The target was a DNA polymerase beta domain protein region, possibly one domain of a larger protein, and the binder was a 66-residue minibinder with three helices.

Target sequence: MQAIKEQNLKEQVFEFLKTHKDELYEKFGVLHGGFFGSVAKGKEKENSDIDIYVEIEYSRIDLNAYLELIEYLEKAFKRKVDIITSNQLKHMRNHYKQNIIKNEIIHVF

Starting binder sequence: RPSPRMARLADALASGFDRYGLRKLRRFIKDRLEVHEAPEGSGKYSPEEREEAREDLKVLYRLLFQ

The two are predicted to dock like this:
Amino acid sequence: MQAIKEQNLKEQVFEFLKTHKDELYEKFGVLHGGFFGSVAKGKEKENSDIDIYVEIEYSRIDLNAYLELIEYLEKAFKRKVDIITSNQLKHMRNHYKQNIIKNEIIHVF
Amino acid sequence: RPSPRMARLADALASGFDRYGLRKLRRFIKDRLEVHEAPEGSGKYSPEEREEAREDLKVLYRLLFQ
């Protein structure tokens, strides 16, 4: 008899990104991956979205692949996923929010 | 060149992290790709609409990756 052990969502996201980093690079050009927001802080609610941070090698992705990445992650986590790219964060004009996000990111790889 | 809708979206996203804005971004990308990739023979979109979508997609690519 095998009991299913529940991991909290933070651990699930961390482990998935860590164990799938090679596929994320090969399929979507993801150079660095992490997460932030309520899940990273351990404050998620039952239906909270997952906030993912990615640095992407630009020559490896087009806009269709970007949408496919979101769907890939949503399928894996069975939750809505929002992505912010390193370029979006770099150019965020609200420096107070920019710094909050930078400090929240748990960098997995 | 890029649509007024693209300019407003780009400004909103540059001003800060916003889940609502990110969802609008995803929907907007899907919409622009549908227009751009629709067969010319279908008659579904005018040449002007397709050109606008193409220009919007260039801006979106730059915003996200460059």

The target's site combined a largely nonpolar helical face (Leu63, Tyr66, Leu67, Ile70), a strand running from Val81 to Thr85, and loops carrying Asp49, Tyr58 and Arg93. All structures and binding effects here were computed, and only experiments could confirm them.

Swaps are numbered on the binder. Each mutant was built on the running best, initially the starting binder, and compared with it. Swaps were dropped unless noted as kept.

## Mutant 1

In p.Ser15Leu/p.Leu33Ile/p.Glu37Leu/p.Leu64Tyr, the old Ser15 had only grazed the target's Arg93 loop. Binder Leu33 and Glu37 had met target Asn64, and binder Leu64 had nestled against target Tyr66, Thr85 and Gln88.

The mutant underperformed badly in silico. It could not be placed reliably on the target, so its contacts were unknown. Tyrosine may have crowded the space around position 64, but any of the swaps could have contributed.

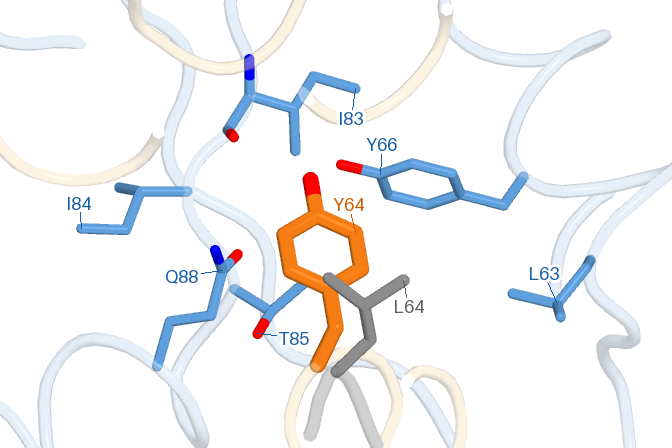
Binder p.Leu64Tyr, laid onto the earlier pose near target Tyr66, Thr85 and Gln88, with the old side chain gray, the new one orange and target residues blue. Throughout, dashed lines are the polar contacts of just the one model drawn; the discussion ignores those that don't recur across predictions.

## Mutant 2

The swaps p.Leu25Asp/p.Arg26Lys/p.Lys30Thr/p.Leu63Met fell mostly on helix 2. Binder Leu25 had skimmed target Tyr66, Arg26 had touched target Ile70 and formed a salt bridge with Glu74, and Lys30 had rested on target Leu67. Binder Leu63 had hydrogen-bonded to target Asn87 through its backbone.

Predicted binding was far weaker. The binder shifted, and all three new helix 2 residues lacked steady contacts, although Met63 kept the backbone bond. An aspartate beside a nonpolar face is costly to strip of water, which may have encouraged the shift.

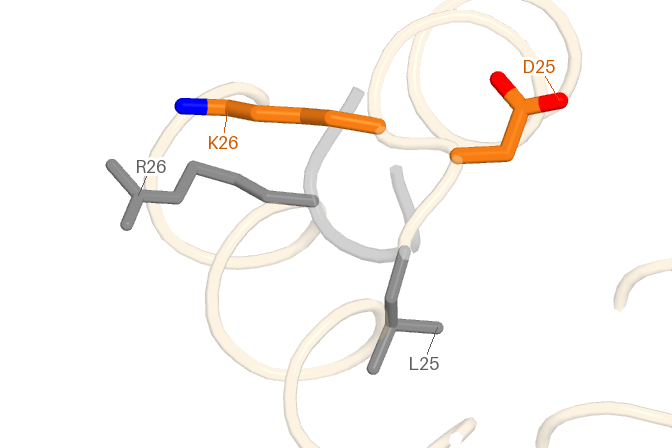
Binder p.Arg26Lys/p.Leu25Asp, with the old binder laid onto the new pose and no target residue close enough to draw.

## Mutant 3

Before p.Asp11Gly/p.Arg26Leu/p.Arg62Tyr/p.Leu63Tyr, binder Asp11 and Arg26 had formed salt bridges with target Arg93 and Glu74, respectively. The backbone at binder positions 62 and 63 had bonded to target Asn87.

The mutant was about level by the score. Both salt bridges disappeared, but Leu26 still touched target Ile70, the backbone bonds survived, and Tyr63 added packing and a hydrogen bond with target Gln88. Either gains offset losses or those bridges contributed little.

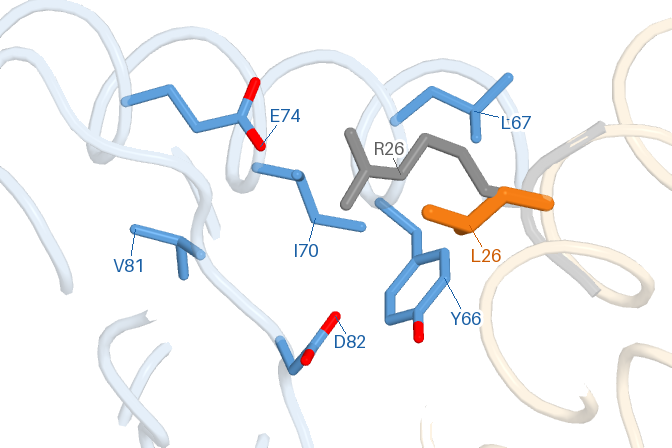
Binder p.Arg26Leu near target Leu67, Ile70, Glu74 and Val81.

## Mutant 4

The pair p.Ser15Glu/p.Glu51Ala replaced a serine at the fringe of the target's Arg93 loop and a glutamate with no stable partner.

Predicted binding was essentially unchanged. Glu15 made a backbone hydrogen bond with target Asn94 but no salt bridge, and Ala51 stayed out of the interface.

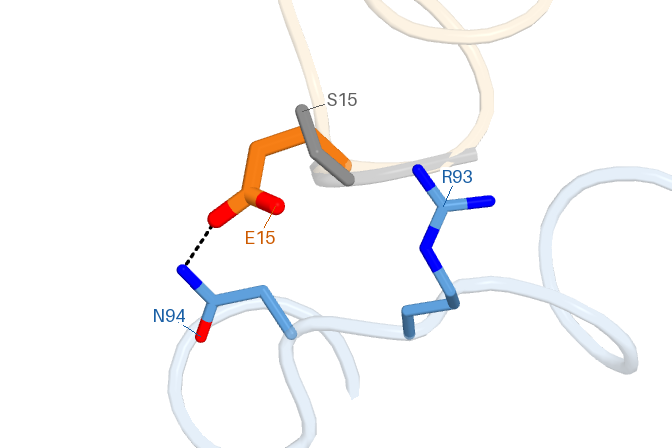
Binder p.Ser15Glu beside target Arg93 and Asn94.

## Mutant 5

In p.Ala14Ser/p.Ser15Glu/p.Phe17Tyr/p.Leu22Phe, the old Ala14 had shared a backbone bond with target Arg93, which Ser15 had only brushed. Binder Phe17 had leaned on target Phe36 and Ile101, and Leu22 on target Asp82.

This mutant outperformed the running best in silico, and all four swaps were kept. Ser14 retained the backbone bond, and Glu15 now formed a salt bridge with target Arg93. Tyr17 packed against target Ile83 and Ile84 and hydrogen-bonded to the Ile83 backbone, while Phe22 spanned target Ile70, Asp82 and Ile83. Fuller coverage of the strand plausibly helped, though no swap was isolated.

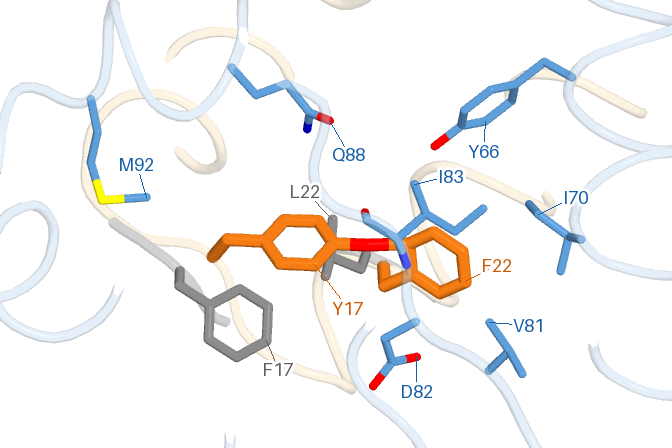
Binder p.Phe17Tyr/p.Leu22Phe among target Ile70, Asp82, Ile83 and Met92.

## Mutant 6

The single swap p.Tyr61Phe removed a hydroxyl from helix 3, where the tyrosine had hydrogen-bonded to the backbone of target Tyr58 and Ile61.

The mutant was predicted to bind more tightly and became the running best. Phe61 packed against those same two residues. A hydroxyl must give up water to bond at an interface, so a plain ring may have been the better bargain here.

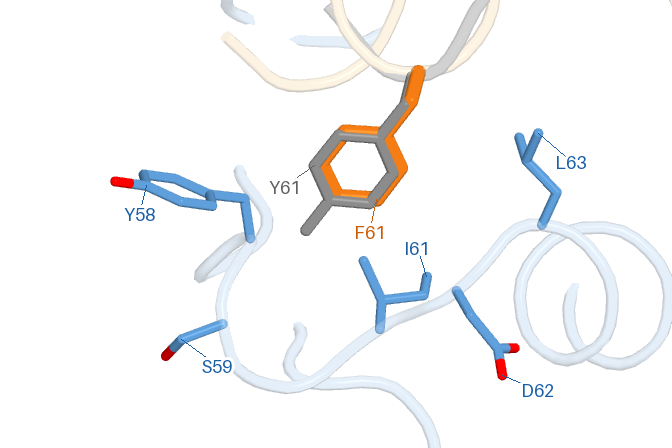
Binder p.Tyr61Phe near target Tyr58, Ile61 and Leu63.

## Mutant 7

With p.Glu37Gln/p.Phe61Tyr, the residues replaced were a glutamate hydrogen-bonded to target Asn64 and the ring lying against target Tyr58 and Ile61.

The result was inferior by the score. Gln37 hardly reached target Asn64, while Tyr61 regained its bonds to the target backbone but packed only on Tyr58. This agreed with mutant 6, although the lost Asn64 bond may also have mattered.

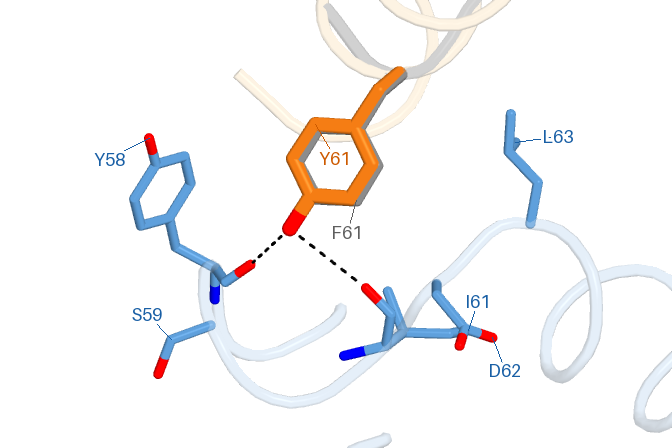
Binder p.Phe61Tyr near target Tyr58, Ile61 and Leu63.

## Mutant 8

Before p.Glu15Asp/p.Leu33Arg, binder Glu15 had engaged target Arg93 and Asn94, and Leu33 had covered target Leu63 and Asn64.

Weaker binding was predicted. Asp15 preserved both loop contacts. Arg33 hydrogen-bonded to target Asn64, but binder Glu37 lost its own bond there, and binder positions 33 and 65 no longer packed on target Leu63. Uncovering that leucine was a plausible cost.

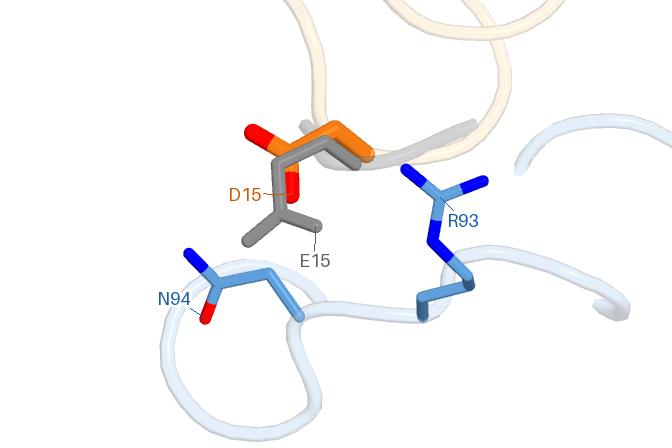
Binder p.Glu15Asp beside target Arg93 and Asn94.

## Mutant 9

The pair p.Gly16Ser/p.Tyr20Glu altered a loop glycine in faint contact with target Met92 and Lys97, and a helix 2 tyrosine with no lasting target contact.

The mutant was superior by the score, and both swaps were carried forward. Ser16 remained peripheral and Glu20 found no partner, although neighboring Tyr17 packed on target Ile83, as it had in mutant 5. The contacts did not explain the gain.

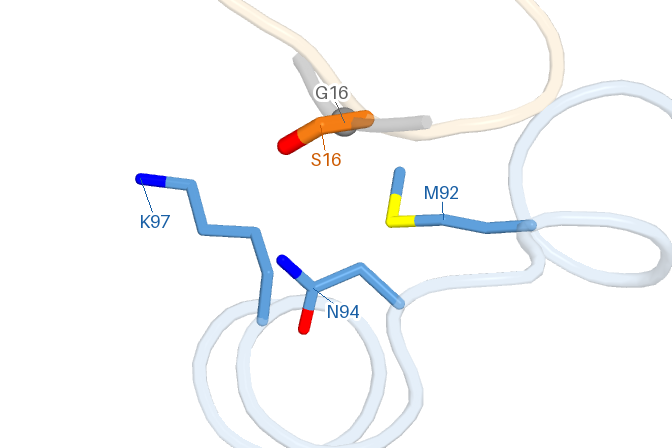
Binder p.Gly16Ser near target Met92, Asn94 and Lys97.

## Mutant 10

In p.Glu15Arg/p.Leu57Val/p.Leu63Asn/p.Gln66Tyr, the old Glu15 had paired with target Arg93. Binder Leu57, Leu63 and Gln66 had contacted target Leu63, Asn87 and Tyr58, respectively.

This combination was far inferior by the score. The last three positions kept their partners, but Arg15 scarcely touched target Arg93, and binder Asp11 and Ser14 lost their backbone bonds to it. Repulsion between the two arginines may have loosened helix 1.

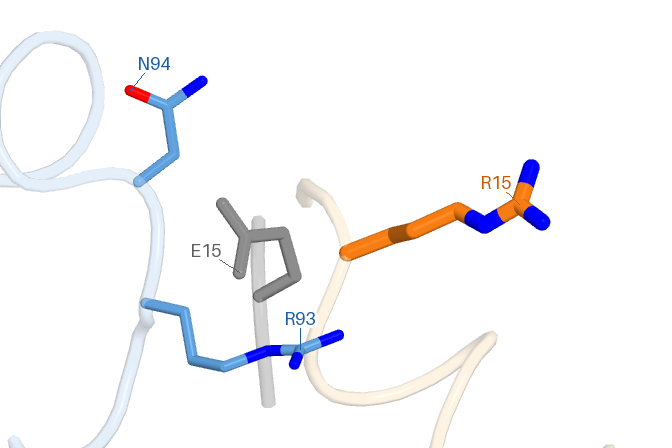
Binder p.Glu15Arg beside target Arg93 and Asn94.

## Mutant 11

The swaps p.Glu15Asp/p.Glu37Asn shortened two binder glutamates, which had reached target Arg93 and Asn64, respectively.

The mutant underperformed in silico. Asp15 held a backbone bond to target Asn94 but lost Arg93, and Asn37 only grazed target Asn64. Reach probably mattered, although aspartate had managed the salt bridge in mutant 8.

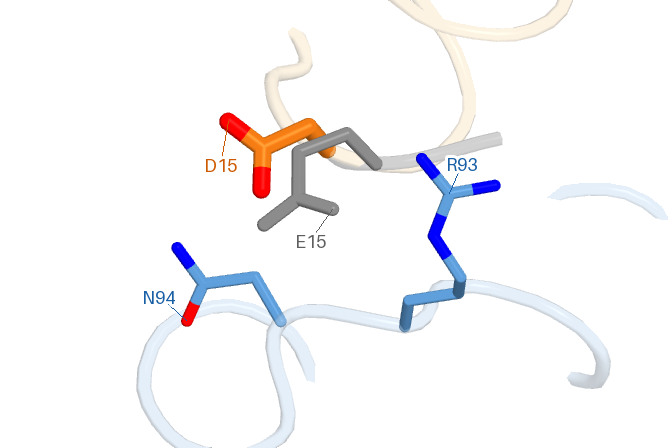
Binder p.Glu15Asp next to target Arg93 and Asn94.

## Mutant 12

The pair p.Ser14Ala/p.Glu15Ser restored two starting residues. Ser14 had bonded to the backbone of target Arg93, and Glu15 had formed a salt bridge with its side chain.

It was predicted to bind more weakly. Ala14 kept the backbone bond, but Ser15 made only slight contact, and binder Arg23 lost its bridge to target Asp49. Losing the charge at 15 was a likely contributor, though mutant 4 suggested that its value depended on context.

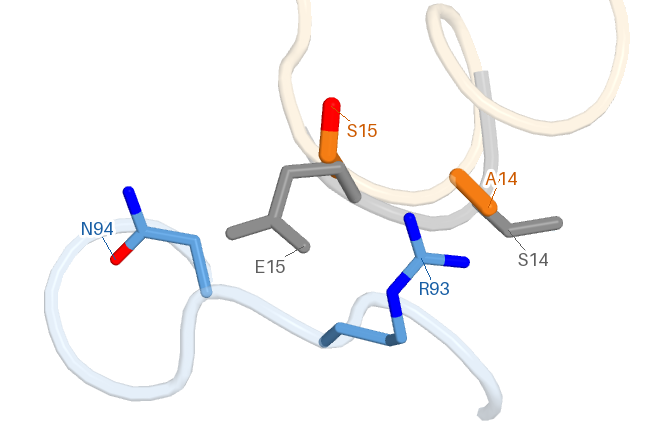
Binder p.Glu15Ser/p.Ser14Ala beside target Arg93 and Asn94.

## Mutant 13

Before p.Lys30Gln/p.Glu37Asn/p.Leu63Met/p.Leu64Phe, binder Lys30, Glu37 and Leu63 had contacted target Leu67, Asn64 and Asn87, respectively. Binder Leu64 had sat among target Tyr66, Thr85 and Gln88.

The mutant underperformed by a wide margin in silico. Gln30 and Met63 kept their contacts, but Asn37 lost its partner and Phe64 stopped packing on target Thr85. Binder Tyr17 and Leu57 also lost packing. Together with mutant 1, this hinted that a ring fitted poorly at 64, though both mutants also replaced Glu37.

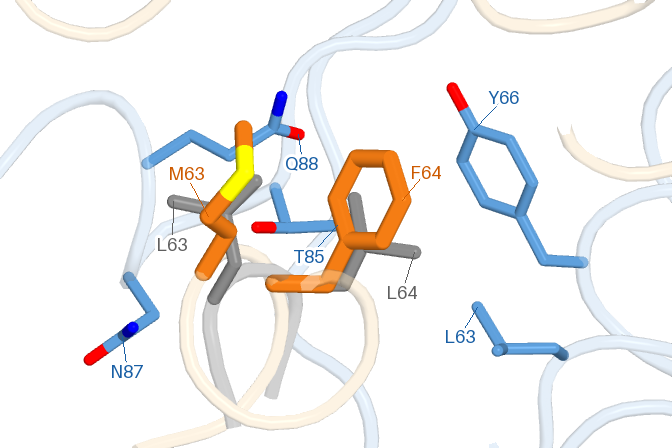
Binder p.Leu64Phe/p.Leu63Met near target Tyr66, Thr85, Asn87 and Gln88.

## Mutant 14

In p.Leu25Met/p.Lys30Arg, the old leucine had skimmed target Tyr66 and Gln88, and the lysine had lain against target Leu67.

In silico, the mutant roughly matched the running best. Met25 packed on target Tyr66, while Arg30 eased away from target Leu67 and binder Phe65 lost target Leu63. These small changes may have cancelled.

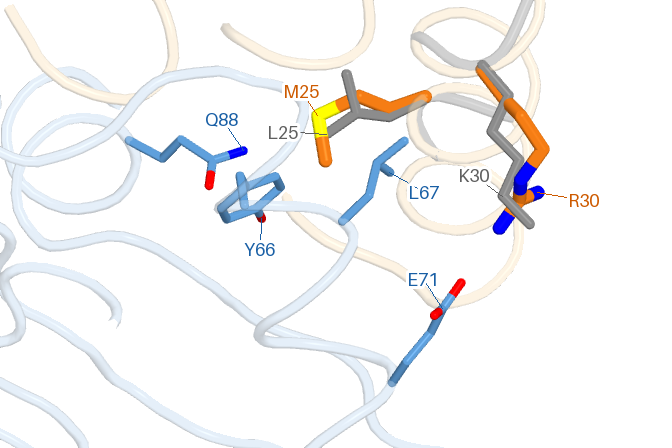
Binder p.Leu25Met/p.Lys30Arg near target Tyr66, Leu67, Glu71 and Gln88.

## Mutant 15

Before p.Phe22Ser/p.Leu63Phe, binder Phe22 had covered target Ile70, Asp82 and Ile83, and binder Leu63 had made its backbone bond to target Asn87.

By the score, the mutant was inferior. Ser22 hydrogen-bonded to target Asp82 but left both isoleucines, and helix 1 lost several contacts with target Arg93. Phe63 added packing on target Gln88, so the missing ring at 22 was the likelier cause.

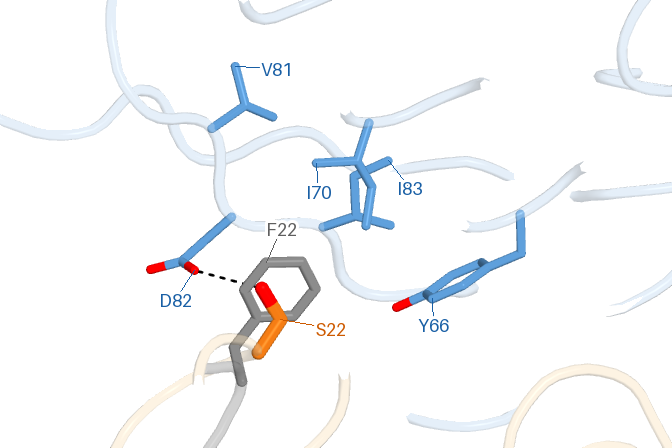
Binder p.Phe22Ser near target Ile70, Asp82 and Ile83.

## Mutant 16

The pair p.Phe61Tyr/p.Leu64Gly changed the ring against target Tyr58 and Ile61 and the leucine against target Tyr66, Thr85 and Gln88.

Much weaker binding was predicted. Tyr61 packed only on target Ile61, and Gly64 retained just a backbone bond to target Thr85. Glycine probably left a cavity and may have destabilized the helix end, adding to the cost of tyrosine at 61.

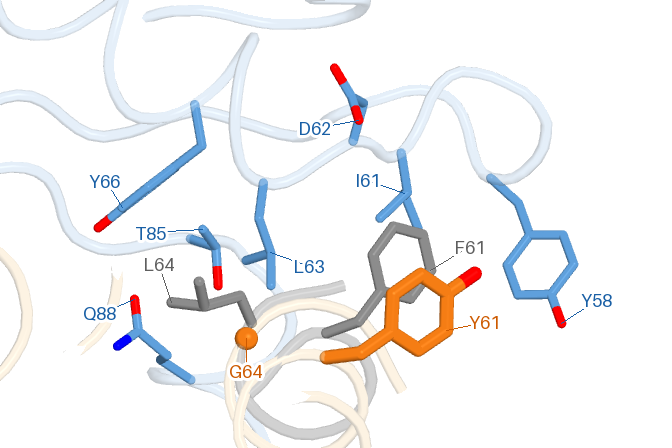
Binder p.Leu64Gly/p.Phe61Tyr near target Tyr58, Ile61, Tyr66, Thr85 and Gln88.

## Final design and target preferences

The overall best was mutant 9, carrying p.Ala14Ser/p.Ser15Glu/p.Gly16Ser/p.Phe17Tyr/p.Tyr20Glu/p.Leu22Phe/p.Tyr61Phe. It far outperformed the starting binder in silico, with a confidently predicted interface.

Final binder sequence: RPSPRMARLADALSESYDREGFRKLRRFIKDRLEVHEAPEGSGKYSPEEREEAREDLKVLFRLLFQ

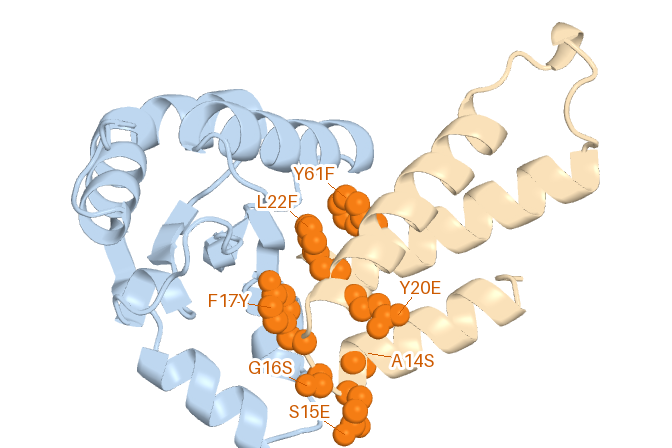
The final complex, with the target pale blue, the binder pale orange and side chains that differ from the start as orange spheres.

The predictions favored a nonpolar center, with binder Ile29, Leu33, Leu57 and Phe65 around target Leu63, and Tyr17 and Phe22 over the target strand. They preferred phenylalanine to tyrosine at binder position 61, the only swap tested alone. Leucine suited position 64, where every mutant with a ring or glycine fared far worse.

At the rim, they favored long acidic side chains: binder Glu15 for target Arg93 and Glu37 for target Asn64. Binder Arg19 faced the target's acidic Asp49, Asp51 and Asp82 but was never varied. Binder positions 14, 62 and 63 bonded through the backbone and kept those bonds with other side chains.

With the caveat that these swaps came in groups, the predictions argued against a positive charge at binder position 15, charged residues at 25 or 33, a small polar residue at 22, and replacing the glutamate at 37.